User: The target is a glyoxalase from Bacteroidota, possibly just one domain of it.

Target sequence: MNRTDKIKACRPHITIKECKNTSGEEQFQNQVLRPILKFQNELLIKLFLSNCKTYKINFTEFSSEEKYEYIDNIFKKDFKIRASFIGTVIALLTLEEFEKYSVNQQLYNKRIIQMLAERLKNQTA

Starting binder: MSEEFKDLYEKLIKGFKKEDTDAIDGVIFIIQQKIQNGEDLDEALELVNKIIAELKKEGNSDDDEIYVKSLIEAFKDLATLVELKKNQ

Here is the predicted structure of the unmutated complex.
């Protein structure tokens, strides 16, 4: 089984509404990026909390509102964390999917960061 | 530096001061494309080093520490990638 087959087999099945007018970018987000984020969920949480420890942030002691604000701020302003977390998603693209990602990298990076922040808020706040 | 690279420098510094992460990401993306394509690598390195130097002068309060430090590290990583590409 080649790398492409192994990567696709690892992804959780997510029933995405089949929409006739969904853009190619939105289709890529829903059919490729969301499954990868769901697959990576536990790692992403552990990675985030590990970075909080490195920064000496007592994240678990924050109120829910403080957790929301911290997550939004860190993913907006910490370019090292942004690159690291985007890398965890890119690592699970097939080569064909990477070509599509590369055509619109700035858009997809923005969507990845948005979905990461929402996912972390839902899981940790 | 060419006008293209002077414009990139000004866009980065303006974006940094406004905390405009879309503008900053755009500059980084263009430099990454230069690296991937092996284009203008000497000017790209000059730009990256000039940006790093300017960001180090702008370092301020604790409120900005993560923002400034992580951005400096991102451009240091780009400088390393440019050097590696030049030596291929």
């Amino acid at each position: 089984m080649n790398r492409t087959d192994k990567i696709k087999a690892c992804r959780p099945h997510i029933t995405i509404k089949e929409c006739k007018n969904t853009s190619g970018e939105e289709q890529f987000q829903n059919q490729v990026l969301r499954p990868i984020l769901k697959f990576q969920n536990e790692l992403l949480i552990k990675l985030f909390l590990s970075n909080c420890k490195t920064y000496k942030i007592n994240f678990t002691e924050f109120s829910s509102e403080e957790k929301y604000e911290y997550i939004d701020n860190i993913f907006k302003k910490d370019f090292k964390i942004r690159a690291s977390f985007i890398g965890t998603v890119i690592a699970l693209l097939t080569l064909e999917e990477f070509e599509k990602y590369s055509v619109n990298q700035q858009l997809y990076n923005k969507r990845i960061i948005q979905m990461l922040a929402e996912r972390l808020k839902n899981q940790t706040a | 530096m060419s006008e293209e690279f002077k414009d990139l420098y000004e866009k980065l510094i303006k974006g940094f001061k406004k905390e405009d992460t879309d503008a900053i990401d755009g500059v980084i993306f263009i430099i990454q494309q230069k690296i991937q394509n092996g284009e203008d690598l000497d000017e790209a390195l000059e730009l990256v080093n000039k940006i790093i130097a300017e960001l180090k002068k702008e370092g301020n309060s604790d409120d900005d520490e993560i923002y400034v430090k992580s951005l400096i590290e991102a451009f240091k990583d780009l400088a390393t990638l440019v050097e590696l590409k030049k030596n291929q």

Reply: Every structure and outcome here reflects a computed picture of the interface rather than a laboratory measurement.

User: The first candidate makes three replacements in the binder: Thr21Tyr, Asp25Phe and Ala74Ile. What happens?

Reply: Thr21 rests against the target's Lys76 and Phe79, Asp25 forms a salt bridge with its Arg82, and Ala74 grazes its Phe79. The combination is predicted to impair binding severely, leaving no reliable pose. Added bulk or the missing charge could be responsible.

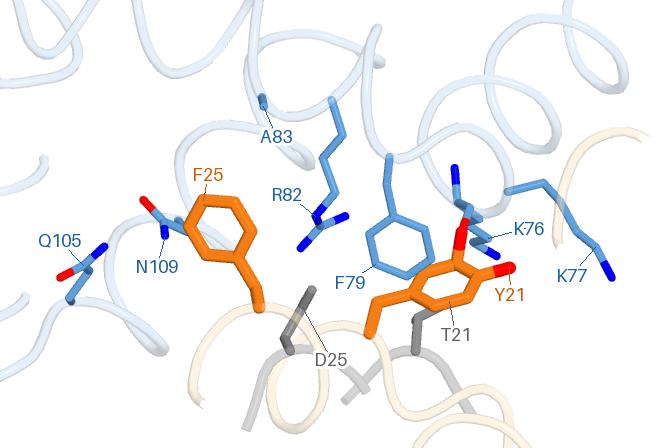
Thr21Tyr and Asp25Phe near target Lys76, Phe79 and Arg82, with old side chains gray, new ones orange and target residues blue. These views use one predicted model apiece and draw its polar contacts as dashes; the description keeps to bonds found in a majority of the models.

User: What about Asp25Gly alone?

Reply: This removes the carboxylate facing target Arg82. Binding is predicted to be greatly impaired, and the binder's placement becomes uncertain. Glycine cannot pair with arginine and may also loosen the binder's second helix.

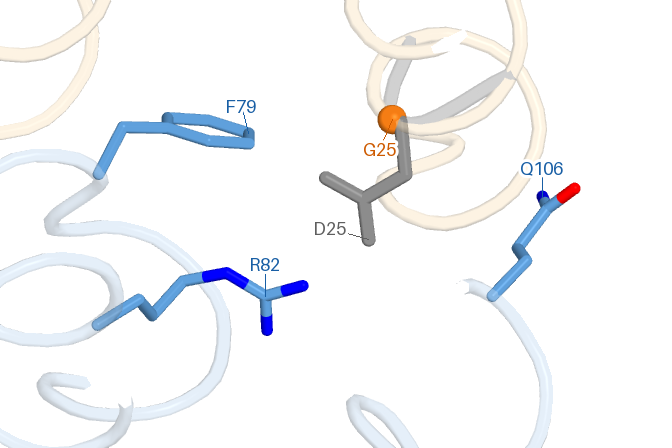
Asp25Gly overlaid on the parent's pose, with target Phe79, Arg82 and Gln106.

User: And Asp25Thr with Gly26Trp and Tyr67Phe?

Reply: Besides Asp25's salt bridge, these alter Gly26, which brushes target Gln106, and Tyr67, which lies against target Lys77 and Phe79. They are predicted to impair binding sharply. No convincing complex emerges, and the lost charge alone might account for that.

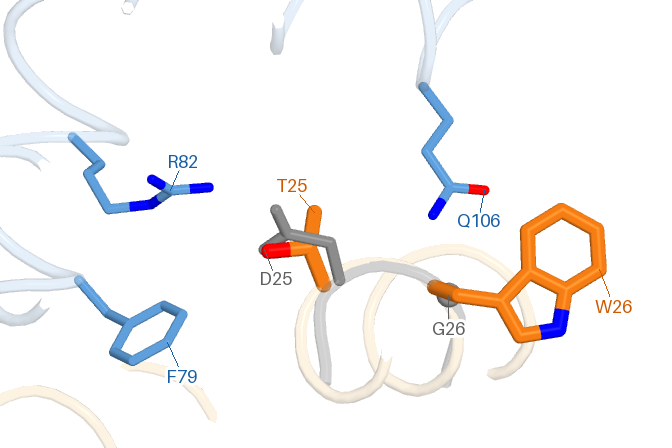
Asp25Thr and Gly26Trp overlaid on the parent's pose, near target Phe79, Arg82 and Gln106.

User: How does Asp25Asn fare?

Reply: It keeps roughly the shape of the aspartate paired with target Arg82, but is neutral. It too is predicted to impair binding greatly, with no dependable pose. That suggests the negative charge itself matters.

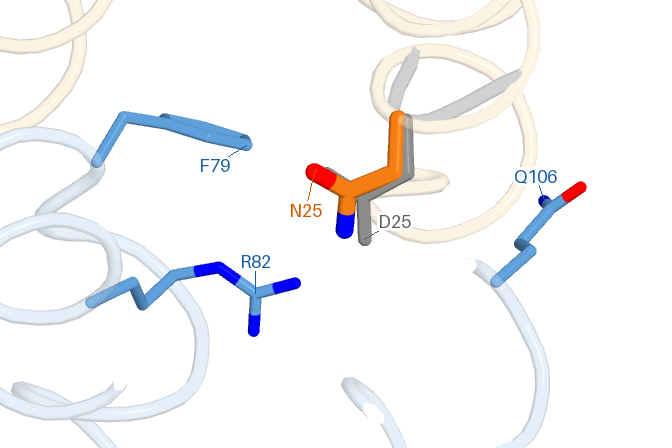
Asp25Asn overlaid on the parent's pose, beside target Phe79, Arg82 and Gln106.

User: What does Gln32Arg do?

Reply: Gln32, on the second helix, only just reaches target Gln105. The replacement is predicted to impair binding, and the pose is unresolved. So faint a contact explains little, though extra positive charge may be unwelcome near a surface rich in lysine and arginine.

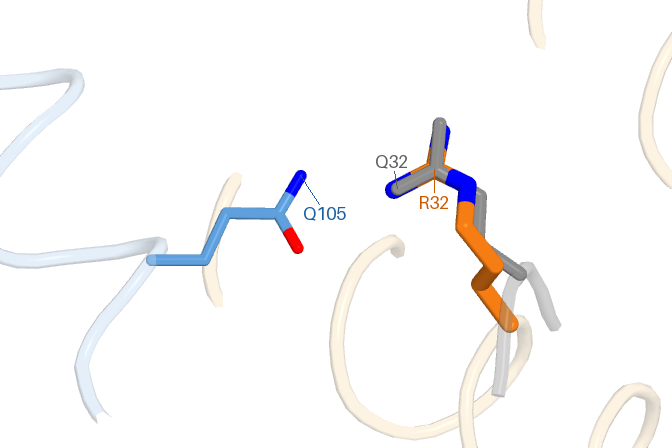
Gln32Arg beside target Gln105.

User: Suppose we combine Glu19Thr, Asp22Lys and Ile24Asn.

Reply: Glu19, in a loop, pairs with target Lys77, Asp22 pairs with target Lys110, and Ile24 leans on target Phe79. This candidate is predicted to impair binding heavily and has no trustworthy placement. Removing an acid, reversing another's charge and making a hydrophobic contact polar could each contribute.

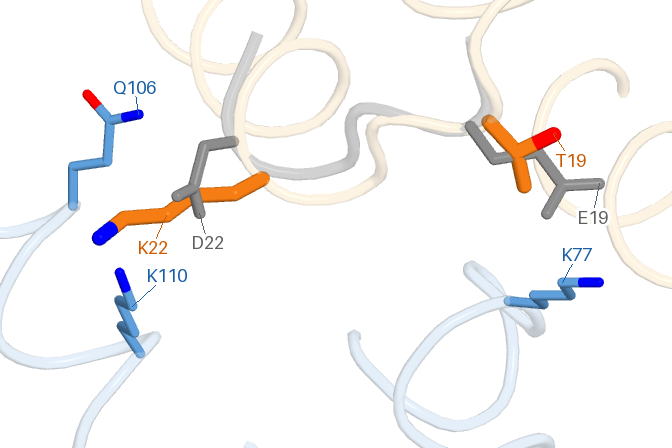
Glu19Thr and Asp22Lys overlaid on the parent's pose, with target Lys77, Gln106 and Lys110.

User: What about Glu19Lys, Tyr67Phe and Val82Ala?

Reply: Glu19 and Tyr67 both meet target Lys77, with Tyr67 also on target Phe79; the binder's Val82 has no lasting contact. The set is predicted to impair binding, again without a clear pose. Repulsion between lysines is plausible, but no replacement is isolated.

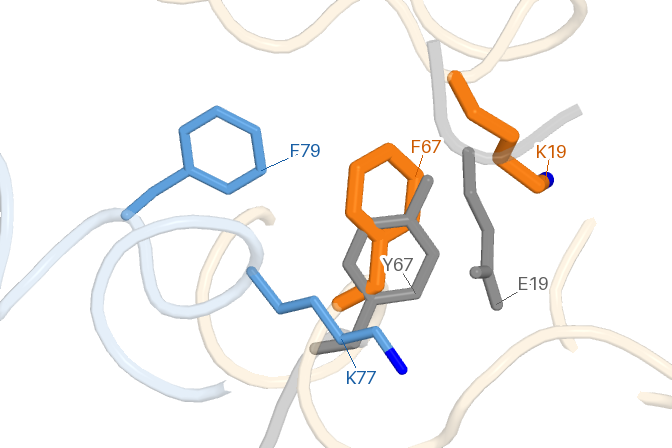
Tyr67Phe and Glu19Lys near target Lys77 and Phe79.

User: And Asp25Val, Phe29Tyr and Tyr67Ile?

Reply: The original residues meet the target at Arg82, at Gln105, and at Lys77 and Phe79, respectively. Together the replacements are predicted to impair binding severely. The pose is indeterminate, and since Asp25's charge is gone, little can be inferred about the other two.

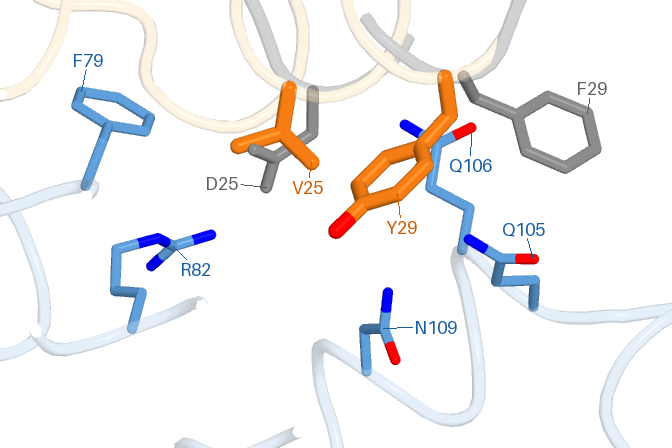
Phe29Tyr and Asp25Val overlaid on the parent's pose, near target Phe79, Arg82 and Gln105.

User: How about Ile66Glu, Val68Thr and Lys85Ala?

Reply: Ile66, on the fourth helix, nestles against target Tyr55, Ile74 and Asp78; the other two make no steady contact. Binding is predicted to be strongly impaired, with no credible pose. Glutamate may suit neither the hydrophobic patch nor the nearby acid, though the other changes could matter too.

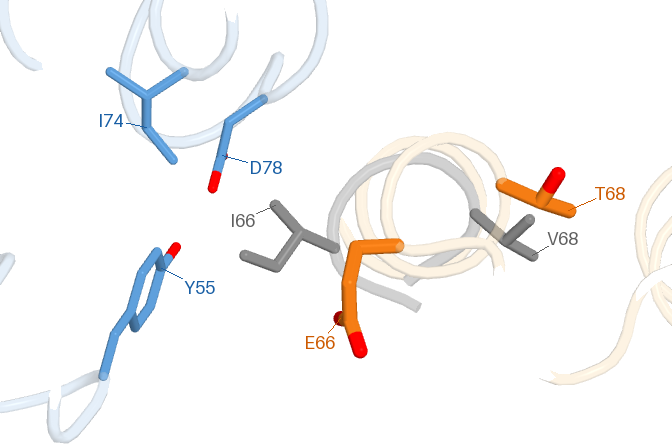
Ile66Glu and Val68Thr, with target Tyr55, Ile74 and Asp78.

User: What is the effect of Asp25Arg?

Reply: It reverses the charge opposite target Arg82. This is predicted to impair binding greatly, and no pose stands out. The salt bridge becomes impossible, and the arginines would probably repel each other.

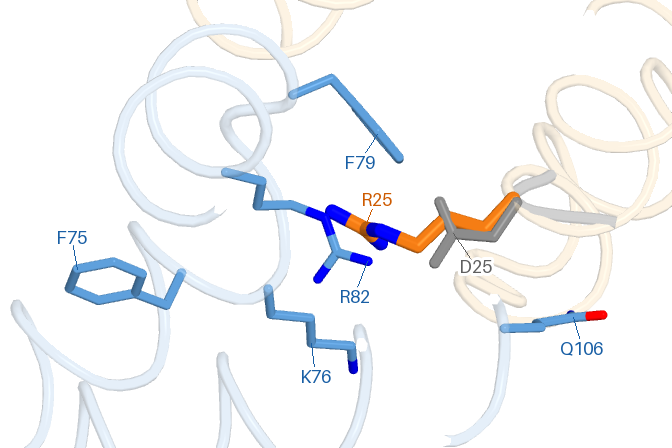
Asp25Arg overlaid on the parent's pose, near target Lys76, Phe79 and Arg82.

User: What about Phe75Leu?

Reply: The binder's Phe75, on the fourth helix, has no consistent contact with the target. The replacement is predicted to improve binding, so this candidate becomes the parent sequence.

Leu75 also stays off the target, but contacts shift elsewhere. Thr21 gains hydrogen bonds to the target's Lys76 backbone and Arg82, and Asp22 switches its salt bridge from target Lys110 to Arg82. Glu19 loses its pairing with target Lys77, and Ile66 leaves target Tyr55. Altered packing within the binder may reseat its helices, though the contacts don't establish a cause.

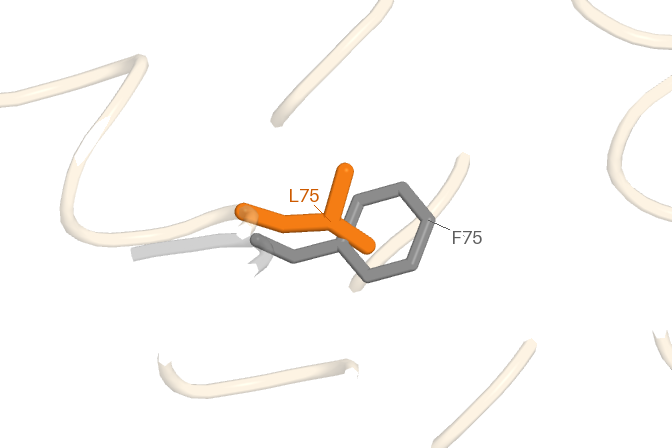
Phe75Leu, with no target residue close enough to draw.

User: On that parent, what do Thr21Ile, Ile24Gln and Phe29Tyr do?

Reply: Thr21 makes those hydrogen bonds and, like Ile24, touches target Phe79. Phe29 now lies against target Phe98, Tyr101, Ser102 and Gln105. The trio is predicted to impair binding drastically, leaving the pose uncertain. Isoleucine lacks threonine's hydroxyl and glutamine is a polar partner for an aromatic ring, so either might contribute.

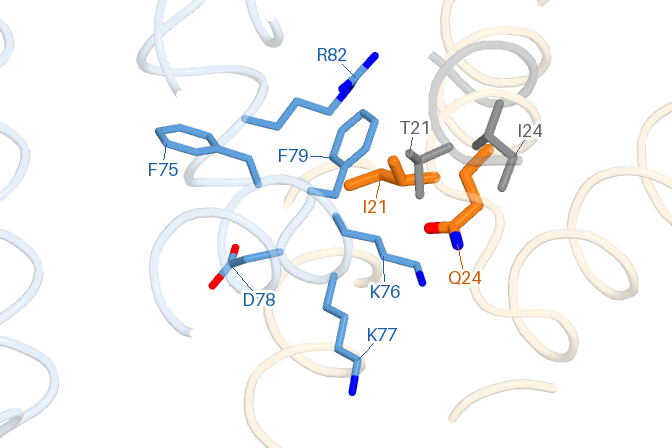
Thr21Ile and Ile24Gln near target Lys76, Phe79 and Arg82.

User: And Asp22His, Ile24Leu and Tyr67Trp?

Reply: Asp22 pairs with target Arg82 and touches target Lys110. Ile24 and Tyr67 both contact target Phe79, and Tyr67 also meets target Lys77. This combination is predicted to impair binding greatly, with no reliable arrangement. Losing the acid or reshaping the fit around Phe79 could explain it.

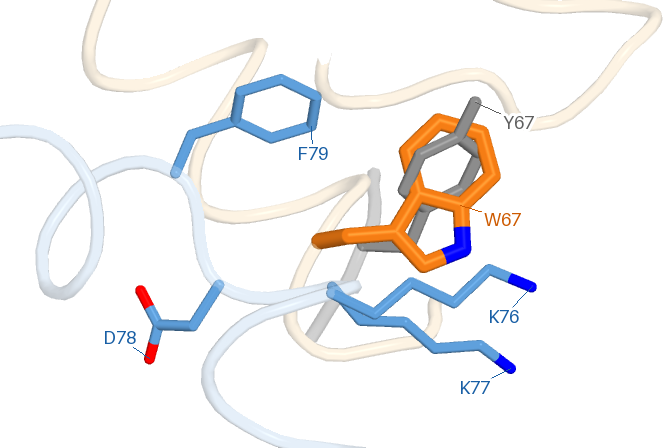
Tyr67Trp overlaid on the parent's pose, beside target Lys77 and Phe79.

User: What does Thr21Ser do?

Reply: Thr21 hydrogen-bonds to the target's Lys76 backbone and Arg82 while resting on its Phe79. Serine is predicted to improve binding and joins Leu75 in the parent sequence.

Ser21 keeps the backbone hydrogen bond and the Phe79 contact, but now simply lies against Arg82. Glu19 regains its salt bridge with target Lys77. Dropping a methyl group while keeping the hydroxyl may allow a more comfortable fit.

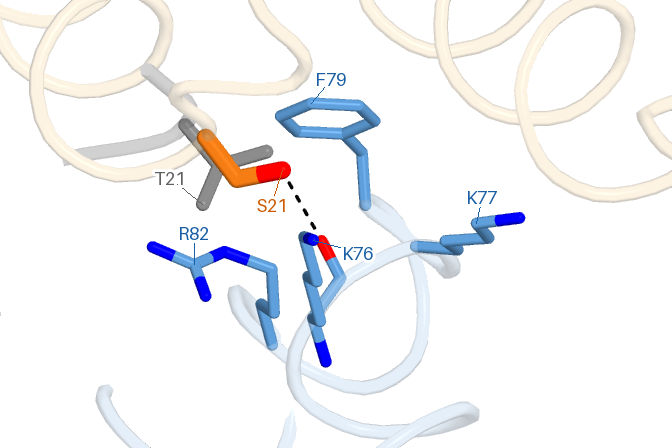
Thr21Ser among target Lys76, Lys77, Phe79 and Arg82.

User: How does Asp25Phe fare by itself?

Reply: In this parent, Asp25 touches target Phe79 as well as pairing with target Arg82. The replacement is predicted to impair binding severely, and no firm pose remains. An aromatic ring apparently cannot make up for the missing charge.

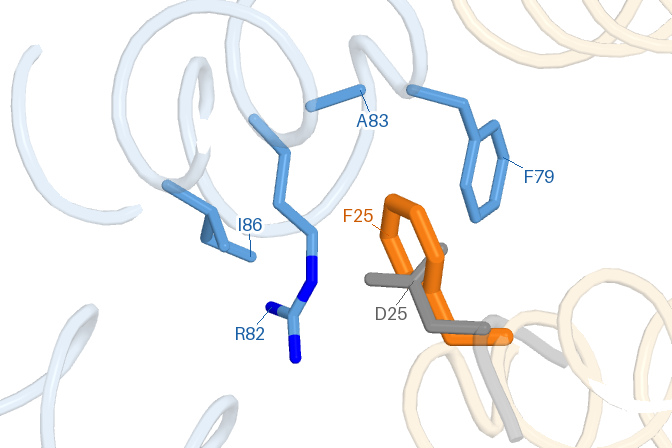
Asp25Phe near target Phe79, Arg82, Ala83 and Ile86.

User: And Glu19Tyr?

Reply: Glu19 now forms salt bridges with target Lys76 and Lys77. Tyrosine is predicted to impair binding. It still rests on Lys77 but has no charge to pair with, suggesting that these lysines favor an acid.

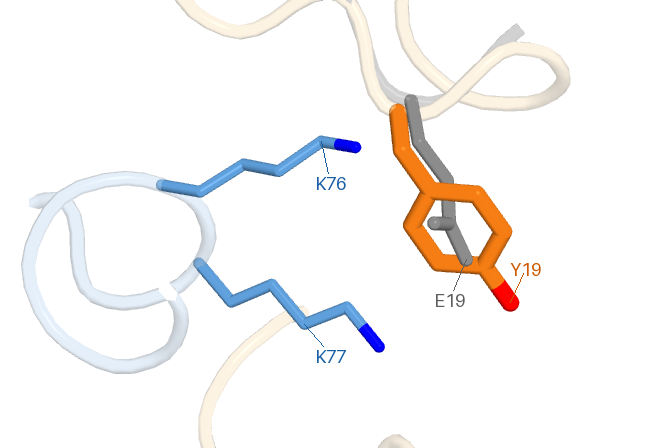
Glu19Tyr beside target Lys76 and Lys77.

User: What about Phe29Met, Asn37Glu and Ile66Glu?

Reply: Here Phe29 lies on target Gln105, Ile66 meets target Ile74 and Asp78, and Asn37 has no regular partner. Binding is predicted to be greatly impaired.

Met29 only skims target Tyr101, Gln105 and Asn109, and neither new glutamate holds a contact. The binder's Glu19 and Asp64 lose their salt bridges to target Lys77, and its Ser70 no longer rests on target Phe79. Poorer packing on both helices may be responsible.

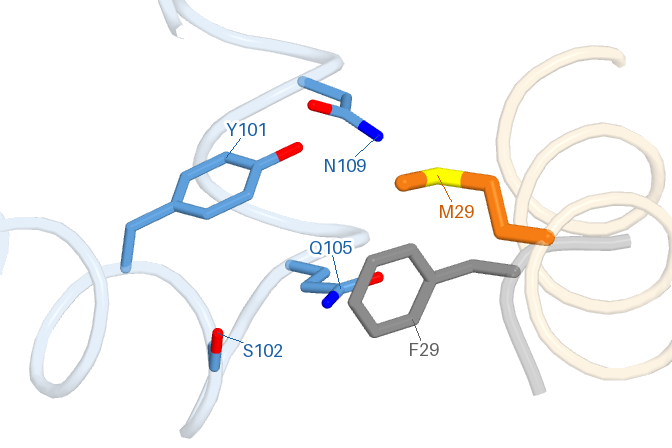
Phe29Met near target Tyr101, Ser102, Gln105 and Asn109.

User: What about Ala23Thr, Phe29Trp and Lys69Glu?

Reply: Ala23 grazes target Gln106, Phe29 lies on target Gln105, and Lys69 has no lasting contact. Together they are predicted to improve binding, and all three enter the parent sequence.

Trp29 covers target Ser102 as well as Gln105, Thr23 still just grazes Gln106, and Glu69 has no steady partner. The broader ring may help, as may a more negative binder facing a basic surface, but the credit cannot be divided.

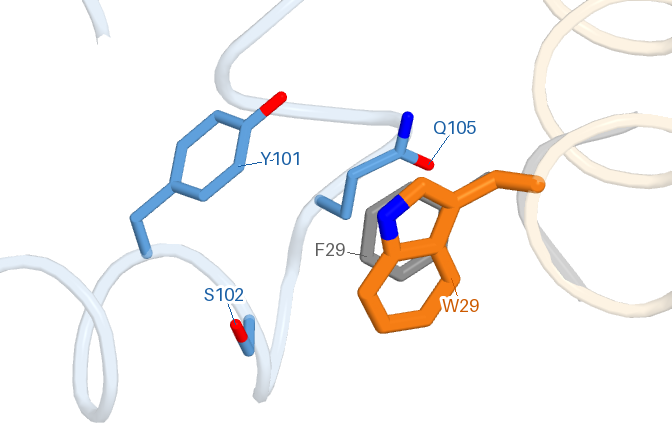
Phe29Trp beside target Tyr101, Ser102 and Gln105.

User: And Ile66Glu alone?

Reply: Ile66 still sits against target Ile74 and Asp78. The replacement is predicted to impair binding. Glu66 makes no steady contact, while the binder's Ser70 loses its hydrogen bond to the target's Lys77 backbone and its packing against Asp78 and Phe79. Isoleucine probably helps seat this part of the fourth helix, whereas glutamate may be repelled by Asp78.

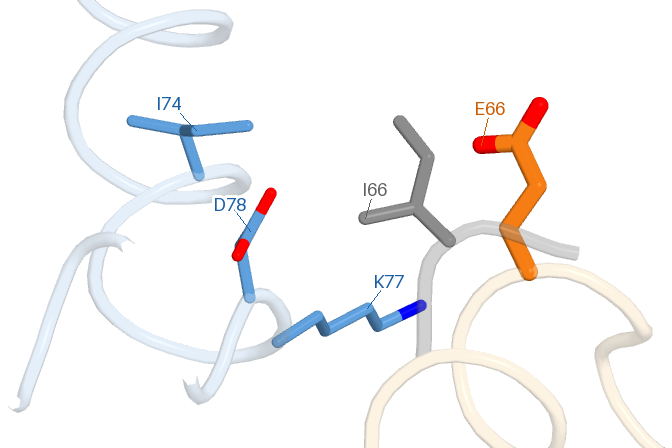
Ile66Glu near target Ile74, Lys77 and Asp78.

User: Which design comes out best overall?

Reply: The one carrying Thr21Ser, Ala23Thr, Phe29Trp, Lys69Glu and Phe75Leu. It is predicted to improve binding greatly over the start, and its modelled interface is confident.

Final binder: MSEEFKDLYEKLIKGFKKEDSDTIDGVIWIIQQKIQNGEDLDEALELVNKIIAELKKEGNSDDDEIYVESLIEALKDLATLVELKKNQ

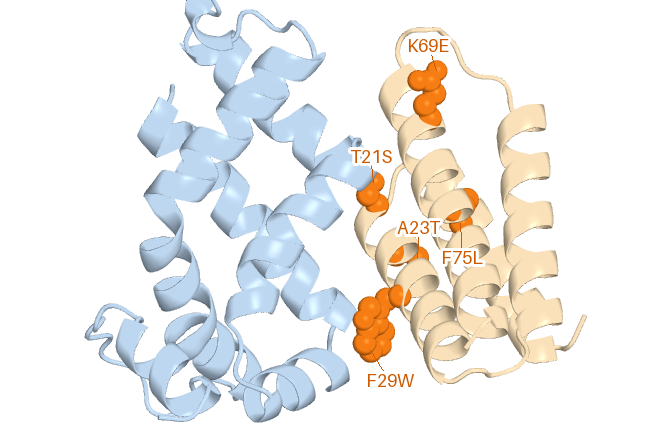
The whole final complex, with the target pale blue, the binder pale orange and side chains that differ from the start as orange spheres.

User: What does this target want from a binder?

Reply: The predictions favor acids facing its basic residues. The clearest case is Asp25 opposite target Arg82, where every replacement tried, even asparagine, is predicted to impair binding greatly. Asp22 shares that arginine, Glu19 pairs with target Lys76 and Lys77, Asp64 with Lys77, and Glu73 with target Lys80.

They also favor close packing around target Phe79, supplied by Ile24, Tyr67 and Leu71, though none of these is varied alone. Small hydroxyl side chains suit positions 21 and 70, where serines hydrogen-bond to the target's backbone. Hydrophobic Ile66 fits against target Ile74, and a large aromatic at 29 appears to suit target Ser102 and Gln105. Away from the interface, leucine is preferred to phenylalanine at binder position 75.

The predictions argue against neutralizing or reversing the acids at 19 and 25, and against arginine at 32. They also disfavor glutamate at 66: even on this largely basic surface, an acid is a poor match for the spot beside target Ile74 and Asp78.